The target was flavodoxin from Bacteroidota.

Target sequence: MKKTGLFYSFNTHKTAQVAQKIKELWEGDIDEINVEKASDDQLMAYDNYIMGVPTWFDGELPNYWDELVPALEDMNFKGKTFAIFGNGDQKGYPENFGDGVGIMAEIVEKQGGKVIGYTEADDYEFESSRALRDGKFVGLLLDFENQARKNNSRIKNWVKQIANQMVS

Starting minibinder sequence: QMTAAEYAAEIIAQVEKEHGKPLEEKNKELIRQAVEALKSPQKEEYKEAYGKLPGPYATSFKDVAQHVMN

Co-folded model of the target and the binder:
Amino acid sequence: MKKTGLFYSFNTHKTAQVAQKIKELWEGDIDEINVEKASDDQLMAYDNYIMGVPTWFDGELPNYWDELVPALEDMNFKGKTFAIFGNGDQKGYPENFGDGVGIMAEIVEKQGGKVIGYTEADDYEFESSRALRDGKFVGLLLDFENQARKNNSRIKNWVKQIANQMVS
Amino acid sequence: QMTAAEYAAEIIAQVEKEHGKPLEEKNKELIRQAVEALKSPQKEEYKEAYGKLPGPYATSFKDVAQHVMN
Repeated sequence: MKKTGLFYSFNTHKTAQVAQKIKELWEGDIDEINVEKASDDQLMAYDNYIMGVPTWFDGELPNYWDELVPALEDMNFKGKTFAIFGNGDQKGYPENFGDGVGIMAEIVEKQGGKVIGYTEADDYEFESSRALRDGKFVGLLLDFENQARKNNSRIKNWVKQIANQMVS
Repeated sequence: QMTAAEYAAEIIAQVEKEHGKPLEEKNKELIRQAVEALKSPQKEEYKEAYGKLPGPYATSFKDVAQHVMN
């Protein structure tokens, strides 16, 4: 039986709200892992990964993810799937919208992971994003500042999408 | 759903916890001003309040604010 892990910082508001909604909607077993306390063993323990990666400042990973990057870059993720979500502010940070999602996608892909859960970018307004590939986002971007009313439907649709795409 | 004031209160509490003592009211007010500016479209306005914080509190605020508000 394949294992699914939900990785995010438990000491957040927006990211943890999204993670809690994902857990409520998830129809199988799912483990919650606090990335601020995650061990190397926990980072490798799963077949399917859901990662909460907000964007800090002008397009940086949160420090708690950035601290894990050296370990992630020494891991082999072949045969594993990764679905990445993150909040961003498309009006306040239009040139770095959702960059954390894009940065993490690149890291796990370089280590052989398969990124799933691409979403349409047409219902957003921004200048640039590192999460954008060929007109789609490589994960789920949520905007609490400008589009909060859309969050629940976006999360619900995304959970259905990634559950169908994950290794069973 | 949280206001700037609610975020600032939580950020202040976490900074006080990290430093083991209450903040002076002038520093709490600088944090409130910086958090309000961080919710603005331009973000650049927070520099005035942030720049007046004593160095250790400015460092703590920077990461705590991003942590709490995201």

All structures and outcomes described here were computed rather than measured, and remain plausible but unverified predictions.

The variant with binder mutations tyrosine 7 to arginine and aspartate 63 to asparagine behaved in the model as a compromised binder relative to the starting design, which remained the baseline. Tyr7 had only grazed target His13 and Lys14, and Asp63 target Trp56 and Asn63. The variant could not be placed reliably, and such light contacts hardly explained why, although an arginine might have been repelled by target Lys14.

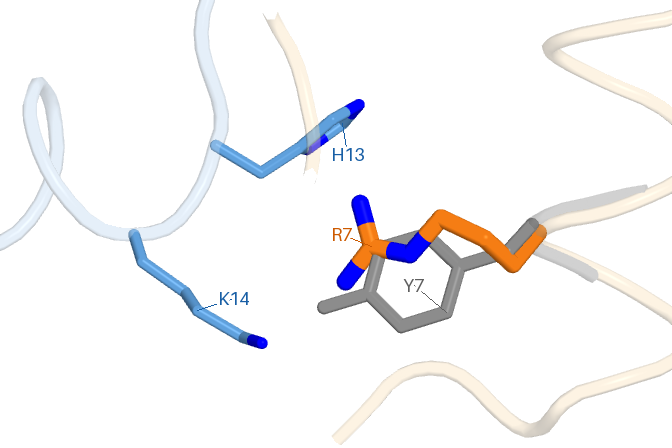
Tyrosine 7 to arginine, overlaid on the earlier pose by target His13 and Lys14, with the old side chain gray, the new one orange and target residues blue. Each close-up shows one of several predicted models, with close polar atoms joined by dashes; the text follows the consensus of the predictions, so the two can differ.

With glutamate 10 to lysine and leucine 38 to tyrosine, the predicted interaction suffered. Glu10 had hydrogen-bonded to target His13, while Leu38 had just reached target Tyr93. No dependable binding mode emerged. Lysine cannot accept a hydrogen bond as a carboxylate does, which may have contributed.

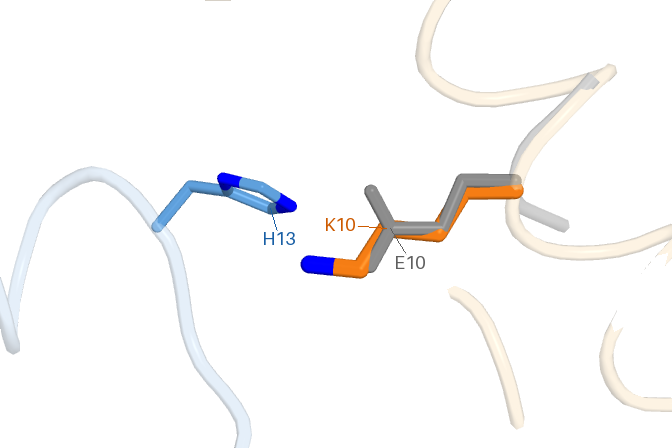
Glutamate 10 to lysine, overlaid on the earlier pose beside target His13.

Under glutamine 14 to threonine and glutamine 66 to isoleucine, binding was predicted to be disfavoured. Gln14 had brushed target Asn11, and Gln66 had lain against target Trp56 and Phe57. The variant's placement was uncertain; a β-branched isoleucine may have fitted those rings less well than a long, flexible glutamine.

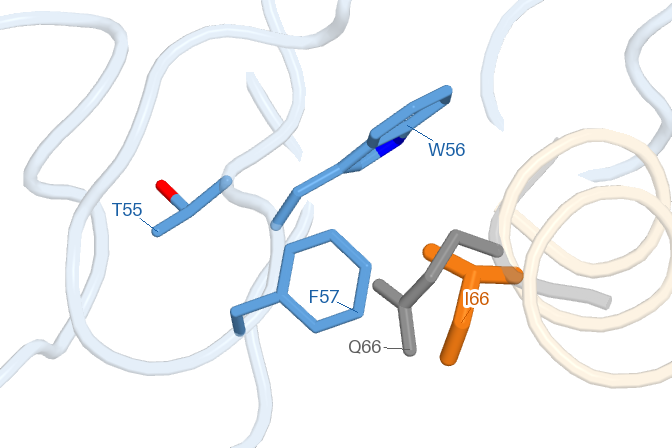
Glutamine 66 to isoleucine, with target Thr55, Trp56 and Phe57.

The variant carrying aspartate 63 to glutamine and histidine 67 to asparagine was predicted to bind far more strongly, and became the baseline. Both positions were in binder helix 4. His67 had rested against target Trp56 and Tyr64 and hydrogen-bonded to Glu36. The smaller Asn67 kept that bond, but settled against target Asn11 and Thr12 and paired its backbone with that of His13. Gln63 only skimmed target Asn63.

The whole binder shifted, too. Tyr7 gained a hydrogen bond to target Lys14, and Leu38 met target Trp56 and bonded through its backbone to Tyr93. In exchange, binder Met2 left target His13, and binder Lys62 and Gln66 left target Phe57. A compact amide at 67 plausibly let the helix end approach the target's loop, though neither mutation was tested alone.

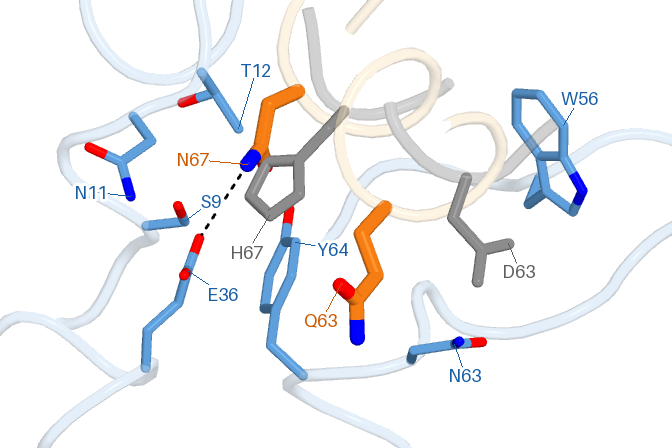
Histidine 67 to asparagine and aspartate 63 to glutamine, with target Asn11, Thr12, Glu36, Trp56, Asn63 and Tyr64.

On this new baseline, glutamine 66 to arginine with asparagine 67 to aspartate gave a severely compromised binder in the model. Gln66 had contacted target Trp56 and Pro62 and hydrogen-bonded to Asn63, and Asn67 had bonded to target Glu36. No reliable complex emerged. Aspartate has asparagine's size but replaces its donor group with a negative charge, probably unwelcome beside a glutamate.

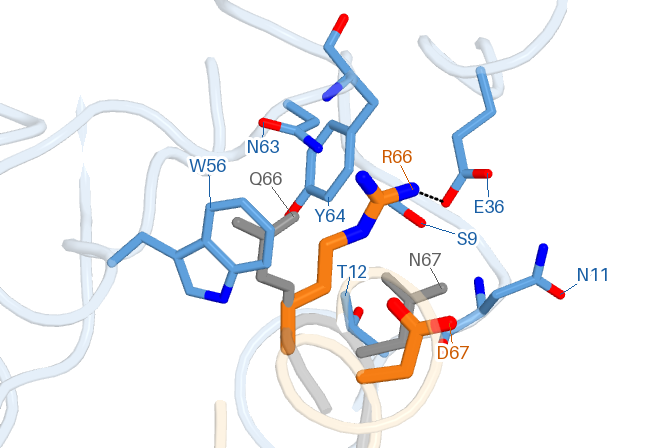
Glutamine 66 to arginine and asparagine 67 to aspartate, with target Asn11, Glu36, Trp56 and Asn63.

With tyrosine 7 to valine, glutamate 10 to aspartate and tyrosine 46 to arginine, the computed interaction suffered badly. In helix 1, Val7 lost the hydrogen bond to target Lys14, and the shorter Asp10 scarcely reached target His13. In helix 3, Tyr46 had leaned on target Trp56 and Phe57; Arg46 kept Phe57, met target Tyr93 and formed a salt bridge with Asp58, but left Trp56. Binder Met69 picked up target Phe57, while binder Lys39 and Lys43 lost contacts. The new ion pair apparently could not offset the losses.

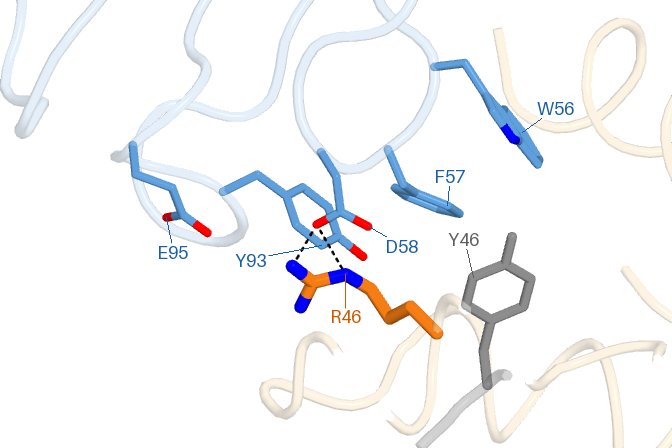
Tyrosine 46 to arginine, with target Trp56, Phe57, Asp58 and Tyr93.

Under asparagine 67 to tyrosine and valine 68 to asparagine, binding was predicted to be strongly disfavoured. Both original residues had made backbone hydrogen bonds to target His13, and Val68 had also rested against it. The variant had no well-defined position, perhaps because a bulky ring at 67 prevented that close backbone approach.

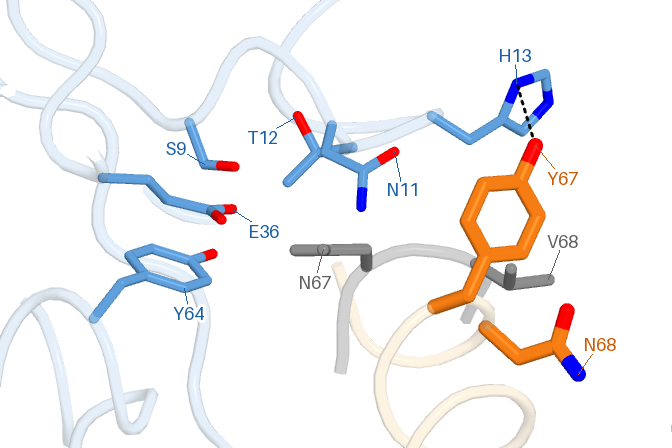
Asparagine 67 to tyrosine and valine 68 to asparagine, with target Asn11, Thr12, His13 and Glu36.

The variant with lysine 43 to serine and valine 68 to isoleucine was expected to bind much less strongly. Lys43, in helix 3, had lain along target Phe57 and Tyr93, hydrogen-bonded to the Gly92 backbone and formed a salt bridge with Glu95. The new contacts could not be assigned, but serine lacks both the reach and the charge for that role. Extra bulk at 68, beside target His13, may also have mattered.

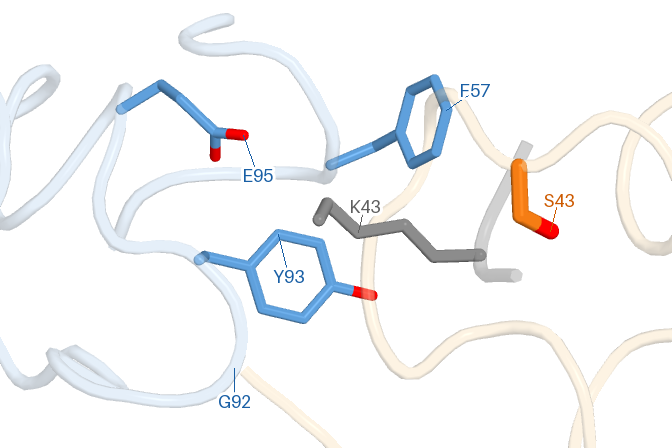
Lysine 43 to serine, overlaid on the earlier pose with target Phe57, Gly92, Tyr93 and Glu95.

Combining glutamine 63 to phenylalanine, asparagine 67 to aspartate and asparagine 70 to valine produced a much poorer binder in the prediction. Gln63 had been peripheral, whereas the terminal Asn70 had paired its backbone with target Lys14 and Thr15 and touched Pro54. No trustworthy arrangement was found. Aspartate again risked repulsion from target Glu36, and valine may have suited the largely polar terminal site poorly.

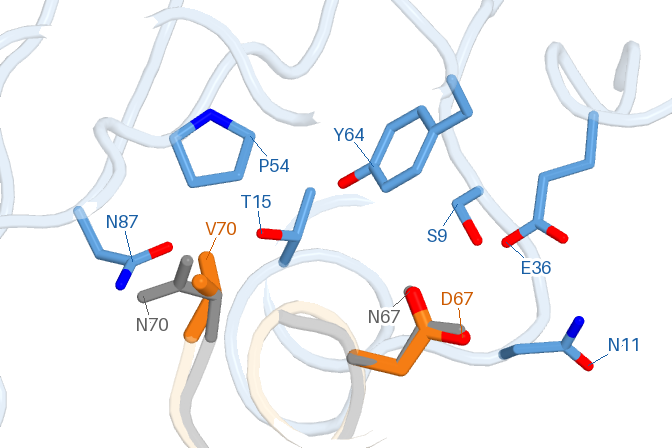
Asparagine 70 to valine and asparagine 67 to aspartate, overlaid on the earlier pose with target Asn11, Thr15, Glu36, Pro54 and Asn87.

With leucine 38 to tyrosine, lysine 43 to asparagine and asparagine 67 to lysine, the modelled interaction suffered greatly. Tyr38 hydrogen-bonded to target Tyr93 but gave up leucine's packing against Trp56 and Phe57, and Asn43 held no lasting contact. Lys67 formed a salt bridge with target Glu36, yet lost the backbone bond to His13 and lay against Trp56 and Tyr64, as histidine once had. The binder shifted, regaining some of its starting contacts while its Tyr46 left target Phe57. Matching the charge of target Glu36 was evidently not enough in this combination.

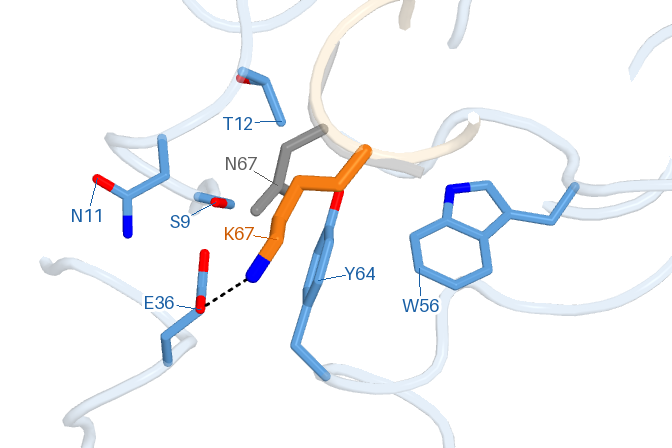
Asparagine 67 to lysine, with target Asn11, Glu36, Trp56 and Tyr64.

Under leucine 38 to methionine and alanine 65 to glycine, association was computed to be heavily disfavoured. Leu38 in helix 2 and Ala65 in helix 4 had both sat against target Trp56. The variant could not be located with confidence. Glycine removes a methyl group and tends to loosen helices, and methionine is more flexible than leucine, so either could have softened the surface holding that tryptophan.

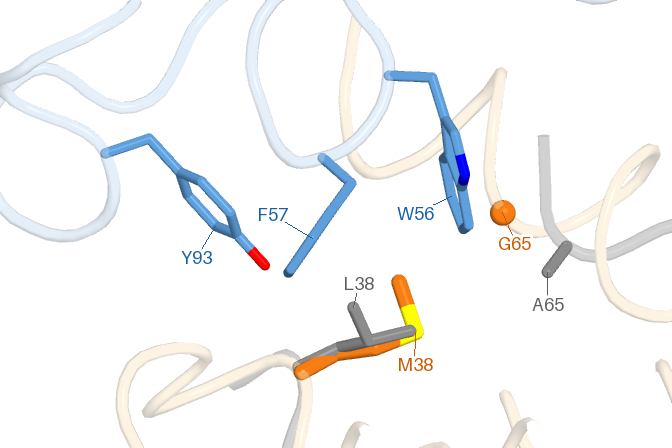
Leucine 38 to methionine and alanine 65 to glycine, overlaid on the earlier pose with target Trp56, Phe57 and Tyr93.

The variant with glutamine 66 to tyrosine, valine 68 to glutamine and asparagine 70 to phenylalanine was predicted to bind far less strongly. The original residues had hydrogen-bonded to target Asn63 and the His13 to Thr15 stretch. All three replacements were larger, so crowding was a reasonable suspicion, though there was no dependable structure to show it.

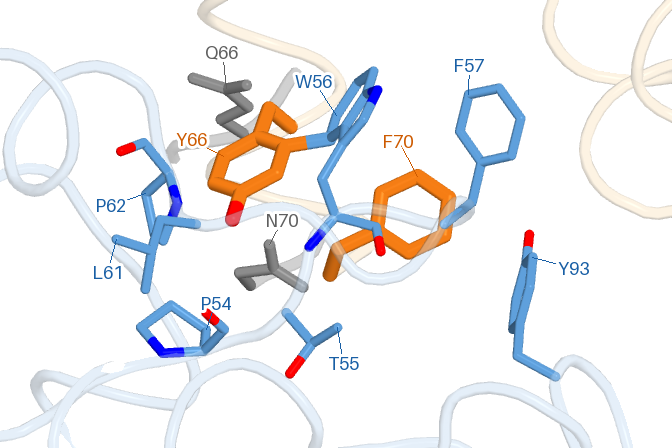
Asparagine 70 to phenylalanine and glutamine 66 to tyrosine, with target Pro54, Trp56, Phe57 and Pro62.

The variant with lysine 39 to tyrosine, asparagine 67 to phenylalanine and asparagine 70 to phenylalanine behaved as a badly compromised binder in the model. Lys39 had formed a salt bridge with target Glu145, which a neutral tyrosine could not reproduce. The binding mode was unresolved, but large apolar rings probably also fitted poorly where the asparagines had approached the target's backbone.

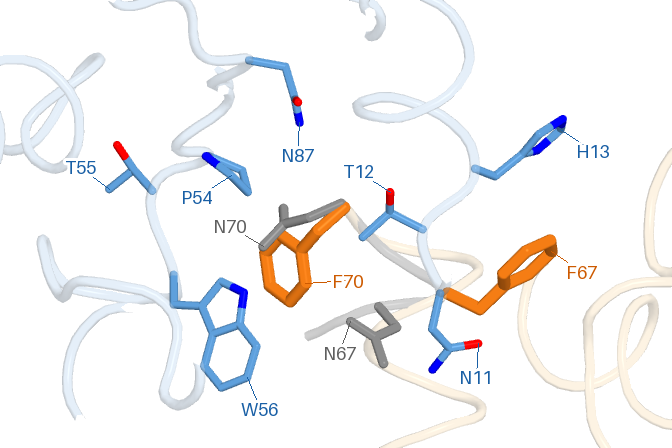
Asparagines 70 and 67 to phenylalanine, with target Asn11, His13, Pro54, Trp56 and Asn87.

With proline 41 to glycine, tyrosine 46 to phenylalanine and valine 64 to isoleucine, the predicted interaction benefited, and all three mutations entered the baseline. Phe46 kept tyrosine's contacts with target Trp56 and Phe57, suggesting that the hydroxyl was dispensable. Gly41, in a loop, lightly touched target Gly92 and Tyr93, where proline had made no steady contact. Neither residue at 64 engaged the target consistently.

Elsewhere, binder Lys43 traded its bond to target Gly92 for a salt bridge with Asp58 and a hydrogen bond to Asn96. Binder Asn70 gained a hydrogen bond to target Asn87, and binder Tyr7 lost its bond to target Lys14. A more flexible loop may have let Lys43 resettle, but the gain could not be assigned to any one mutation.

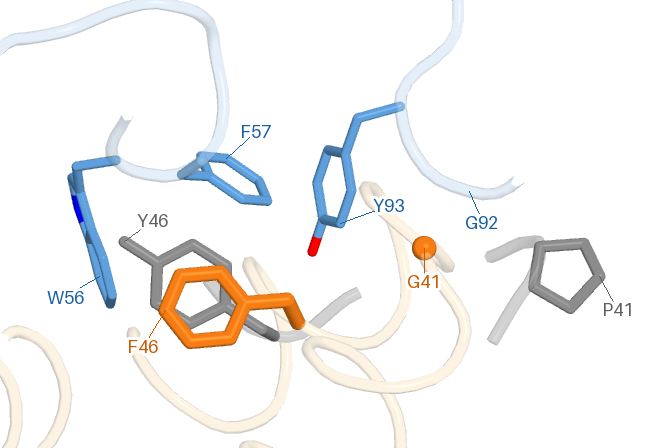
Tyrosine 46 to phenylalanine and proline 41 to glycine, with target Trp56, Phe57, Gly92 and Tyr93.

Under tyrosine 7 to phenylalanine, asparagine 67 to threonine and asparagine 70 to serine, binding was predicted to be strongly disfavoured against the updated baseline. Phe7 rested on target His13, where tyrosine had brushed Lys14. Thr67 stayed against target Asn11 and Thr12 but lost the hydrogen bonds to Ser9, Glu36 and the His13 backbone. Ser70 kept target Thr15 and Pro54 and bonded to Tyr64, but released Lys14 and Asn87. Binder Lys43, Lys62 and Gln66 also shed contacts. Being small and polar seemed insufficient at 67 and 70; the amide's reach and geometry probably mattered.

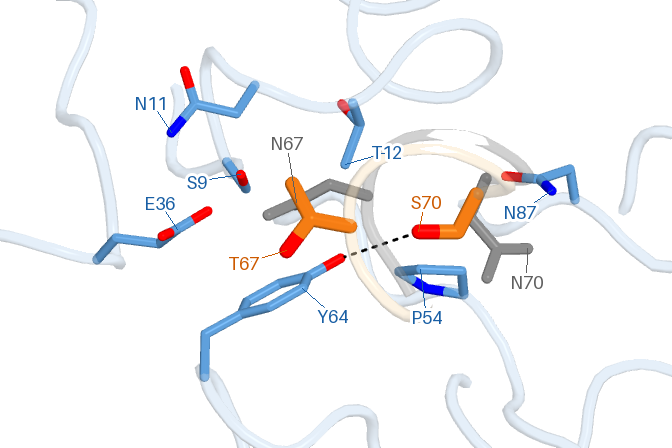
Asparagine 70 to serine and asparagine 67 to threonine, with target Ser9, Glu36, Pro54, Tyr64 and Asn87.

The variant with alanine 37 to methionine, lysine 47 to methionine and glutamine 66 to arginine was expected to bind much more weakly. Ala37 had grazed target Tyr93, and Lys47 had lain against target Phe57. Gln66 had fitted among target Trp56, Pro62 and Asn63, hydrogen-bonding to Asn63 and Tyr64. No convincing placement emerged. Arginine may have been too long for that niche, though both variants containing it carried other mutations.

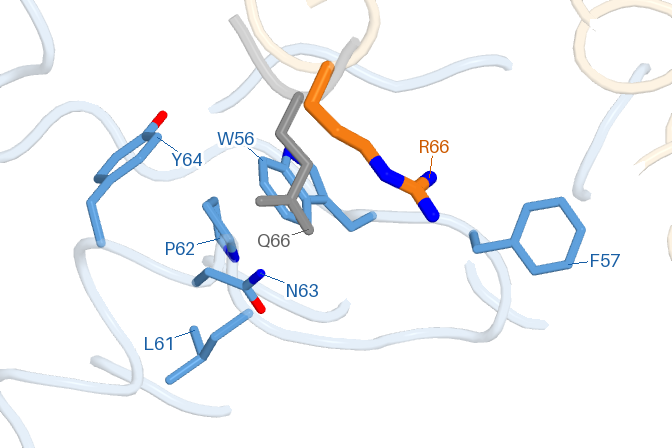
Glutamine 66 to arginine, with target Trp56, Pro62, Asn63 and Tyr64.

The best design therefore carried proline 41 to glycine, tyrosine 46 to phenylalanine, aspartate 63 to glutamine, valine 64 to isoleucine and histidine 67 to asparagine. Its interface was modelled with confidence, and it was predicted to bind far better than the starting design.

Final sequence: QMTAAEYAAEIIAQVEKEHGKPLEEKNKELIRQAVEALKSGQKEEFKEAYGKLPGPYATSFKQIAQNVMN

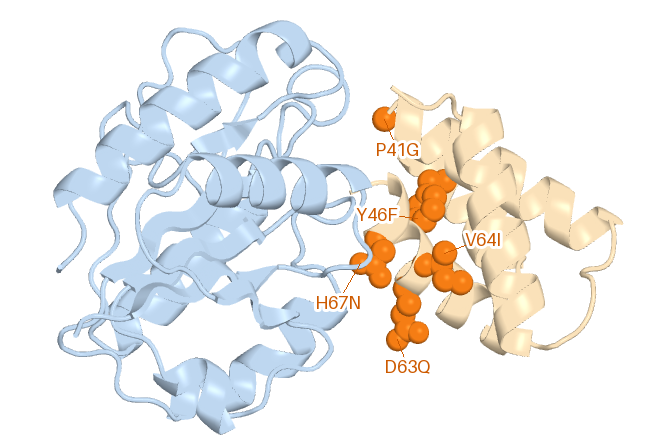
The whole final complex, with the target pale blue, the binder pale orange and side chains that differ from the start as orange spheres.

Overall, the predictions favoured a binder whose residues 67 to 70 ran along target His13 to Thr15, held by backbone hydrogen bonds. They preferred asparagine at 67, reaching target Ser9 and Glu36, and at 70, reaching target Asn87, with valine at 68 and glutamine at 66 beside target Asn63. Around target Trp56 and Phe57 they favoured close hydrophobic packing from binder Leu38, Phe46 and Ala65. Lysines at binder positions 39, 43 and 62 complemented target Glu145, Asp58 and Glu60 respectively, and binder Glu10 supplied a hydrogen bond to target His13.

Since mutations always came in groups, these individual preferences remained inferences. The predictions argued against bulky, charged or shortened replacements for the two asparagines, larger residues at 38, 66 or 68, short side chains at 43, and giving up packing against the target's aromatic rings in exchange for a new salt bridge.